Engineer: The target is a YbaB/EbfC DNA-binding family protein from Rhodococcus: MDTAETTITTATARNRSGTVSVRTTEQGLPVDLHIDQSELRYGAAQLAEQIVSLCRRATLEAAALHREELAGRGMPEGLLNRLGLPTHDDVQRARRDDARTAGSPSATGW

The starting minibinder is: SNLKSQTGKVKLPGMPEPVEVTITAEKSDESEEEIRKAFREPLSKVQPPEFVEFLVELLVKPMKN

Folding the sequences together gives this model.
């Protein structure tokens, strides 16, 4: 009874300047939001887009942490895949896409 | 250093604890309606409506002075 009720996997994502920070569960539900300084000076639409992007990143990271927790308890990979939980590689790929246009390996010989 | 923090909590369905929101921001030149329109559509696709409305109200609260 005690182990299942109150443990919710969460993760935090923040924008590059650190002025907006979002924490969500693996299902994307918000846990925490911090907005620092006047982000509204750049317009509400830009702030909304930042929050949406951070929600998606935090959710992906929380889901990957949740996958690791279940795997550590012995859940087989096939079940983790059926649950749709991202791997660490999925998270790293998403981070590269956010940071730059990804996809061109410089050392392709094949 | 003169910026005021606004903190609030909202209870969402399915969450065991209230969600805490902290905003340290200056007032916007945009109207309340512009802020509401800018936030409702994109955020409603990723967040529950109770949270979206709470966030919008927290952002526009300084404008009502």
């Amino acid at each position: 009874m005690d182990t299942a009720e109150t443990t919710i996997t969460t993760a935090t994502a923040r924008n590059r300047s650190g002025t907006v920070s979002v924490r969500t569960t693996e299902q994307g539900l918000p846990v925490d939001l911090h907005i620092d300084q006047s982000e509204l000076r750049y317009g509400a639409a830009q702030l909304a887009e930042q929050i949406v992007s951070l929600c998606r990143r935090a959710t992906l990271e929380a889901a990957a942490l949740h996958r690791e927790e279940l795997a550590g308890r012995g859940m087989p990979e096939g079940l983790l895949n059926r649950l749709g939980l991202p791997t660490h590689d999925d998270v790293q790929r998403a981070r590269r896409d956010d940071a730059r246009t990804a996809g061109s390996p410089s050392a392709t010989g094949w | 250093s003169n910026l005021k923090s606004q903190t609030g909590k909202v209870k969402l369905p399915g969450m065991p604890e209230p969600v805490e929101v902290t905003i340290t921001a200056e007032k916007s030149d945009e109207s309340e309606e512009e802020i509401r329109k800018a936030f409702r559509e994109p955020l409603s696709k990723v967040q529950p409506p109770e949270f979206v409305e709470f966030l919008v109200e927290l952002l526009v609260k300084p404008m009502k002075n």

Analyst: Every structure and outcome here is a computer prediction, with no binding measured.

Engineer: Binder strand residue Val21 touches target Leu33, and helix residue Ala38 touches target Ala44 and Ala45. Do V21R and A38L make a weaker binder?

Analyst: Yes, much weaker in the prediction, with no reliable placement on the target. Charge beside a leucine or bulk against the alanines could be responsible.

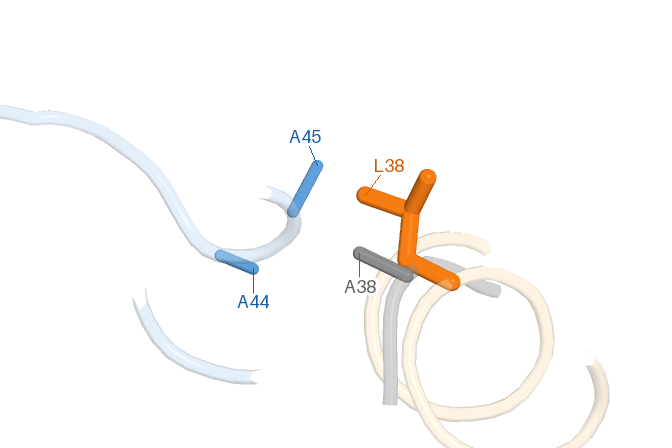
A38L near target Ala44 and Ala45, with the old side chain gray, the new one orange and target residues blue. Only one of the repeated predictions is pictured each time, with dashes for its possible hydrogen bonds; some don't hold up in repeat predictions, and the text doesn't count them.

Engineer: Strand residue Ile23 meets target Ile35, and helix residue Leu43 meets target Ile51 and Val52. Do I23T and L43F compromise binding?

Analyst: Yes, predicted binding falls, and the pose is uncertain. Threonine may be too polar here, or phenylalanine too large.

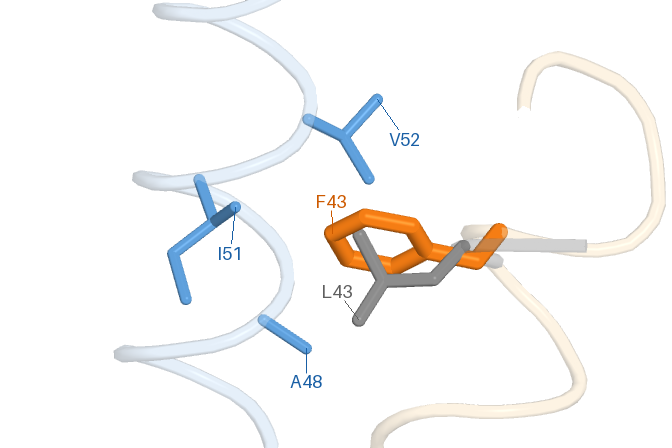
L43F near target Ala48, Ile51 and Val52.

Engineer: Loop residue Glu30 lies against target Gly43 and Ala44, hydrogen-bonding to the latter's backbone. Helix residue Leu59 grazes target Ile35 and Leu40. Would E30M with L59F bind any differently?

Analyst: Yes, far more weakly in the model, which settles on no clear pose. Methionine cannot replace the carboxylate's hydrogen bond, though L59F may contribute too.

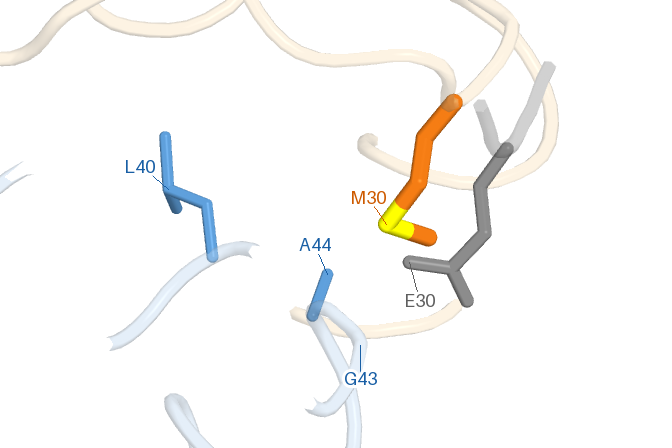
E30M near target Leu40, Gly43 and Ala44.

Engineer: In the binder's loops, Glu17 has no consistent partner, while Glu26 touches target Ser38 and forms a salt bridge with target Arg41. Does the design with E17D and E26G hold on more tightly?

Analyst: Seemingly yes, by prediction, and it becomes the parent. Asp17 still has no regular partner, while Gly26 makes a backbone hydrogen bond to target Gln37. Glycine's flexibility may let the chain approach, but neither edit is isolated.

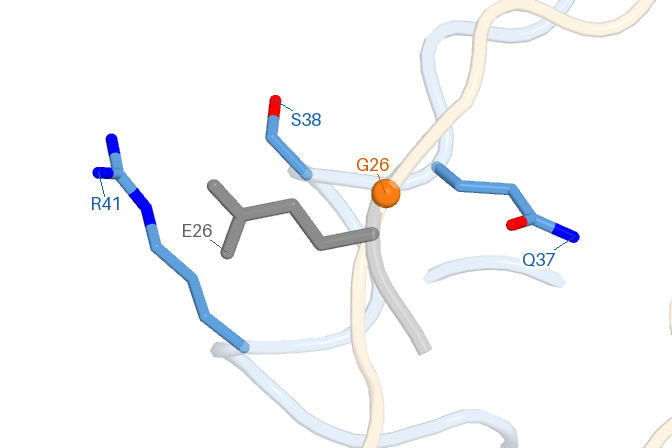
E26G near target Gln37, Ser38 and Arg41.

Engineer: Helix residue Phe39 covers target Ala44, Leu47, Ala48 and Ile51, and Leu43 meets target Ile51 and Val52. What are F39L and L43Q likely to do?

Analyst: Likely diminish binding sharply, with no dependable pose. Shrinking one side chain and making the other polar probably leaves this hydrophobic helix face poorly covered.

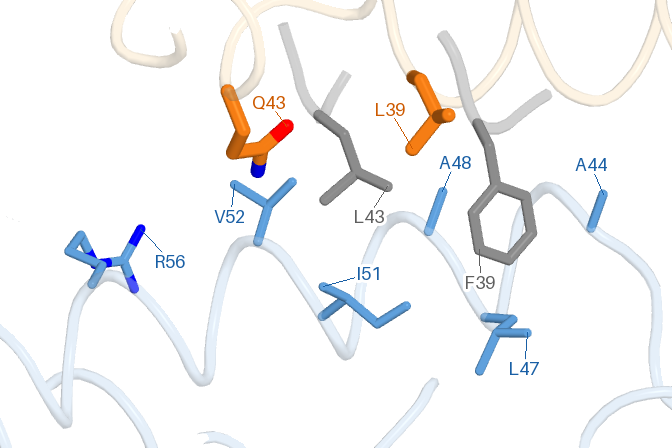
F39L and L43Q near target Ala44, Leu47, Ala48, Ile51, Val52 and Arg56.

Engineer: Helix residue Val46 rests on target Val52, Cys55 and Arg56, and Leu59 now has a backbone hydrogen bond to target Gln37. Do V46Y and L59S weaken binding?

Analyst: Yes, greatly, according to the model, and docking is uncertain. Tyrosine may crowd the target helix, or serine may undermine the binder's own packing.

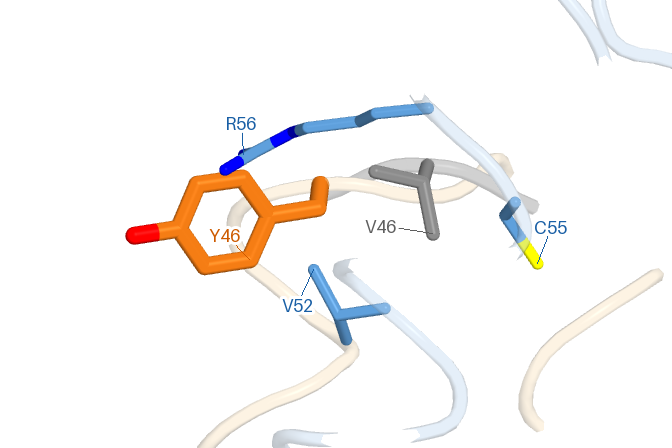
V46Y laid onto the parent's pose, near target Val52, Cys55 and Arg56.

Engineer: Phe39 covers that hydrophobic helix face, and Phe51, in the binder's second helix, touches target Pro30 and Leu33. Do F39S and F51W compromise binding?

Analyst: Yes, the predicted loss is large, with no convincing pose. Serine gives up a broad nonpolar surface, and tryptophan's bulk may add to the damage.

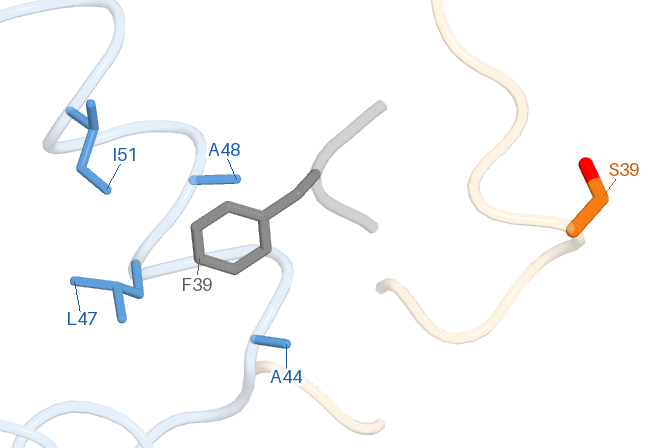
F39S laid onto the parent's pose, near target Ala44, Leu47, Ala48 and Ile51.

Engineer: Helix residue Pro42 only brushes target Ala48 and Val52. Would P42N change binding?

Analyst: Yes, it is predicted to bind far more weakly, without a settled pose. Such light contacts hardly explain that. Proline may shape the binder's helix, or asparagine may be too polar here.

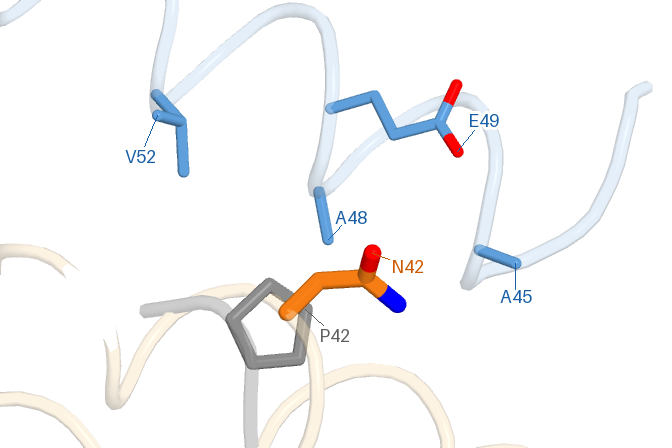
P42N near target Ala45, Ala48, Glu49 and Val52.

Engineer: Loop residue Met15 touches target Thr25 and Leu29. Does M15E hold on more tightly?

Analyst: Seemingly yes, in the model, making this the parent. Glu15 keeps only the Leu29 contact, and the pose shifts. Binder Leu3 gains target Asp36 and Gln37, and binder Leu12 gains target Leu29, while binder Pro16 and Val19 lose contacts. The benefit may come from this repositioning, since no new salt bridge appears.

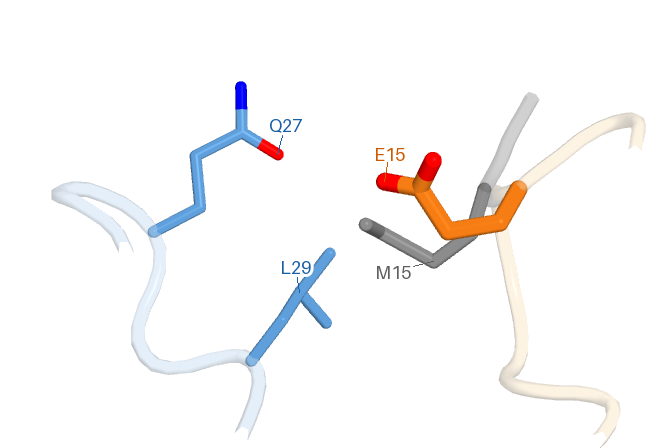
M15E near target Gln27 and Leu29, with the old binder laid onto the new pose.

Engineer: In this parent, Pro42 sits against target Ala48. What is P42N likely to do now?

Analyst: Likely diminish binding severely, again leaving the pose unresolved. The preference for proline over asparagine seems to survive the shift.

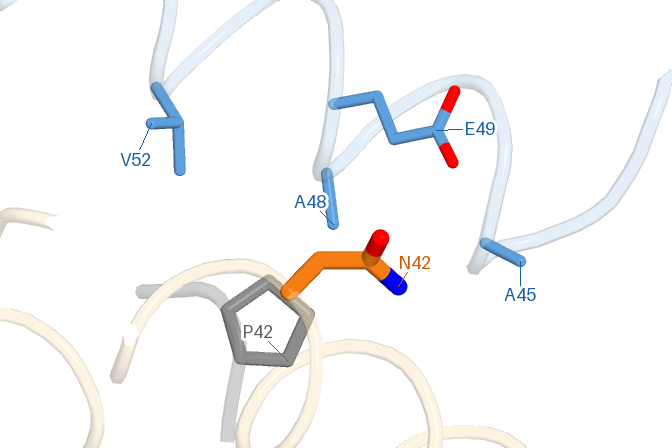
P42N near target Ala45, Ala48, Glu49 and Val52.

Engineer: Glu30 still touches target Gly43 and Ala44 and bonds to the Ala44 backbone. Does E30F make a weaker binder?

Analyst: Yes, much weaker by prediction. Phe30 spreads across target Leu40, Arg41, Gly43 and Ala44, but the hydrogen bond is gone. Glutamate probably caps the start of the target helix, where backbone NH groups need an acceptor, and extra packing seems a poor substitute.

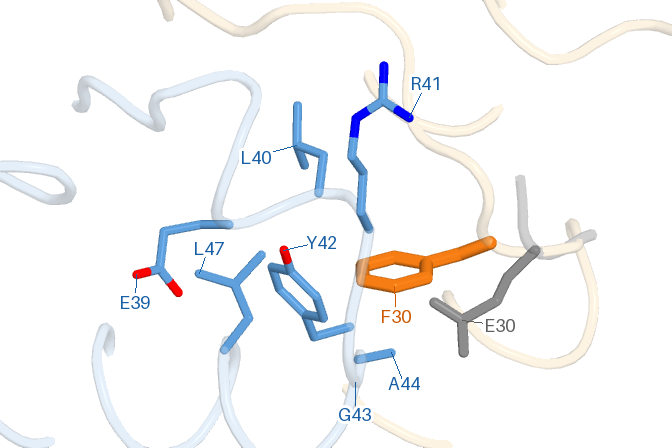
E30F beside the target stretch from Glu39 to Ala44, and Leu47.

Engineer: On the binder's strand, Thr24 pairs with the backbone of target Leu33 and Ile35 and touches target His34. Ala25 contacts target Ile35. Do T24S and A25L compromise binding?

Analyst: Yes, modelled binding declines. The pose shifts, with Ser24 pairing with target Ile35 and Gln37, and Leu25 reaching target Leu40. The strand slides back toward its starting register, perhaps because leucine needs more room or serine favors strands less.

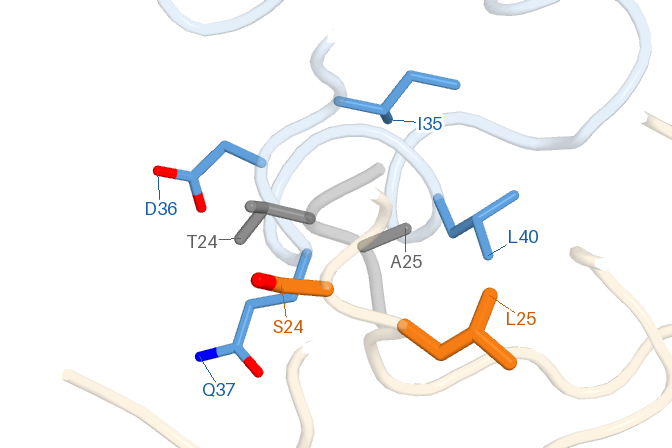
T24S and A25L near target Ile35, Asp36, Gln37 and Leu40, with the old binder laid onto the new pose.

Engineer: Leu55, in the second helix, touches target Leu33. Would L55V bind any differently?

Analyst: Yes, far more weakly, the model suggests. Val55 still reaches target Leu33, but the strand pairing changes, and binder Leu3 and Leu12 lose their contacts with target Asp36 and Leu29. Valine is shorter and less suited to helices, which may disturb the packing behind the strand.

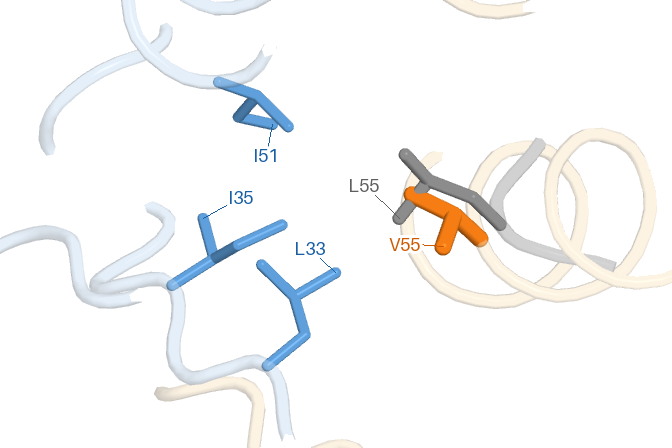
L55V near target Leu33, Ile35 and Ile51.

Engineer: Pro42 contacts target Ala48, and Phe51 contacts target Pro30. Does P42N with F51M hold on more tightly?

Analyst: Seemingly not; its predicted grip loosens greatly, and no trustworthy pose emerges. P42N does that alone, so this says little about F51M.

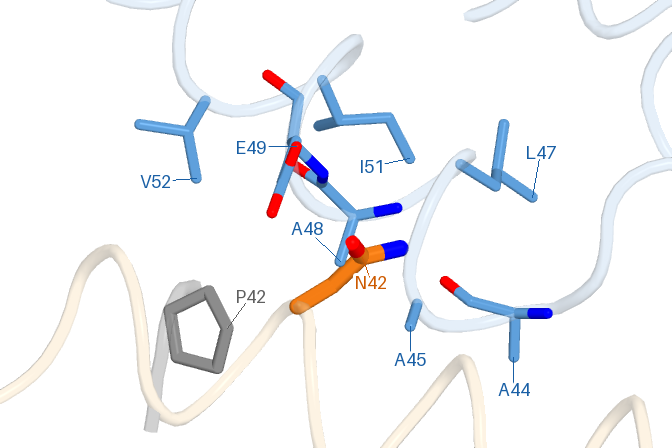
P42N laid onto the parent's pose, near target Ala44, Ala45, Leu47, Ala48, Glu49, Ile51 and Val52.

Engineer: Phe39 now touches target Ala44, Leu47 and Ala48, while helix residue Lys45 skims target Arg56. What are F39M and K45N likely to do?

Analyst: Likely diminish binding. Met39 and Asn45 keep the same partners, so contacts don't explain it. A rigid ring may fill the site better, or asparagine may destabilize the binder's helix.

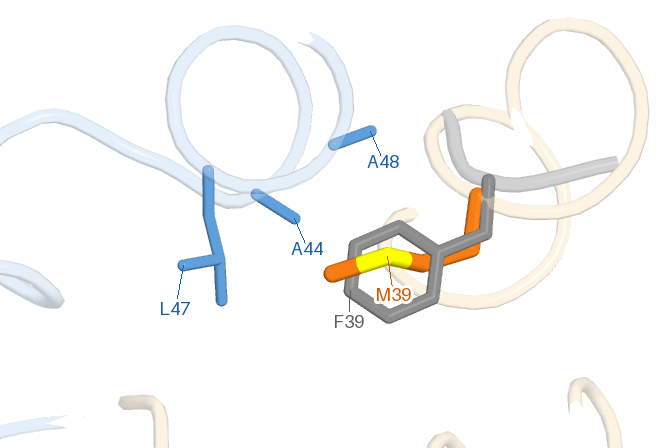
F39M near target Ala44, Leu47 and Ala48.

Engineer: Leu3, near the binder's N-terminus, touches target Asp36 and Gln37, and Phe51 touches target Pro30. Do L3M and F51M make a weaker binder?

Analyst: Not weaker; predicted to be much stronger, in fact, and this becomes the parent. Met3 lies against target His34 and Asp36, while Met51 keeps Pro30. Binder Phe39, Leu55 and Met63 gain target Ile51, Pro30 and Leu40 respectively, though a few other contacts disappear. Flexible methionines may let the surfaces settle together, but the credit belongs to the pair.

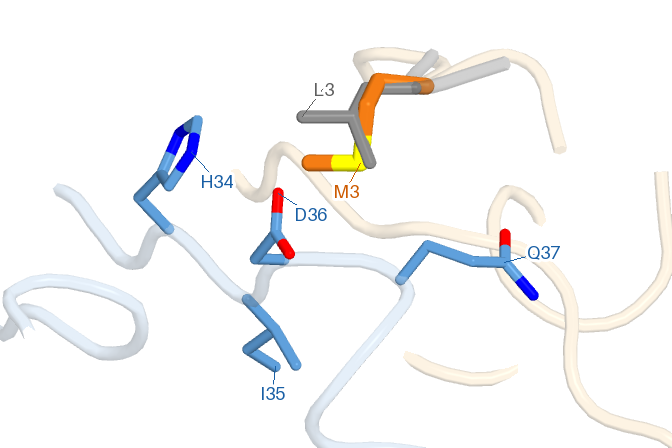
L3M near target His34, Ile35, Asp36 and Gln37.

Engineer: Met3 lies against target His34 and Asp36, and Val21 now just grazes target Pro30 and Val31. Do M3V and V21F compromise binding?

Analyst: Yes, heavily in the prediction, and the placement becomes uncertain. Valine may lack methionine's reach, or phenylalanine may crowd the paired strands.

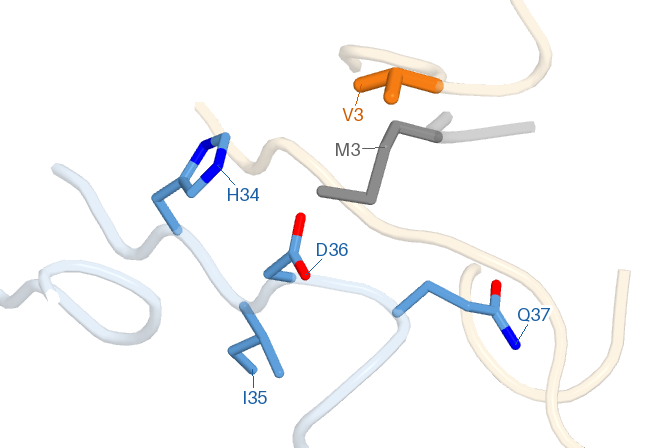
M3V laid onto the parent's pose, near target His34, Ile35, Asp36 and Gln37.

Engineer: Which design is best overall?

Analyst: The one carrying L3M, M15E, E17D, E26G and F51M, with a confidently modelled interface and far better predicted binding than the start: SNMKSQTGKVKLPGEPDPVEVTITAGKSDESEEEIRKAFREPLSKVQPPEMVEFLVELLVKPMKN

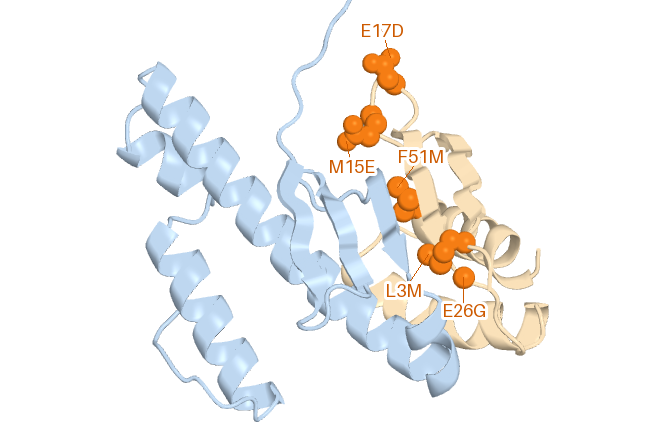
The final complex, with the target pale blue, the binder pale orange and side chains that differ from the start as orange spheres.

Engineer: What does this target want from a binder?

Analyst: The predictions favor backbone pairing of binder Thr22, Thr24 and Gly26 with target Val31, Leu33 and Ile35, and an acceptor like binder Glu30 at the target's Ala44 backbone. Along the target helix from Ala44 to Arg56, they favor the binder's aromatic Phe39 among compact, nonpolar Ala38, Pro42 and Val46. Binder Met51 and Leu55 supply hydrophobic cover for target Pro30, Leu12 and Glu15 meet target Leu29, and the long, flexible Met3 reaches target His34 and Asp36.

The clearest edits to avoid are E30F, P42N and L55V, each predicted to be very costly alone. Shrinking binder Phe39 or enlarging binder residues 21, 25, 38 or 46 also looks unfavorable, though that evidence comes only from paired edits.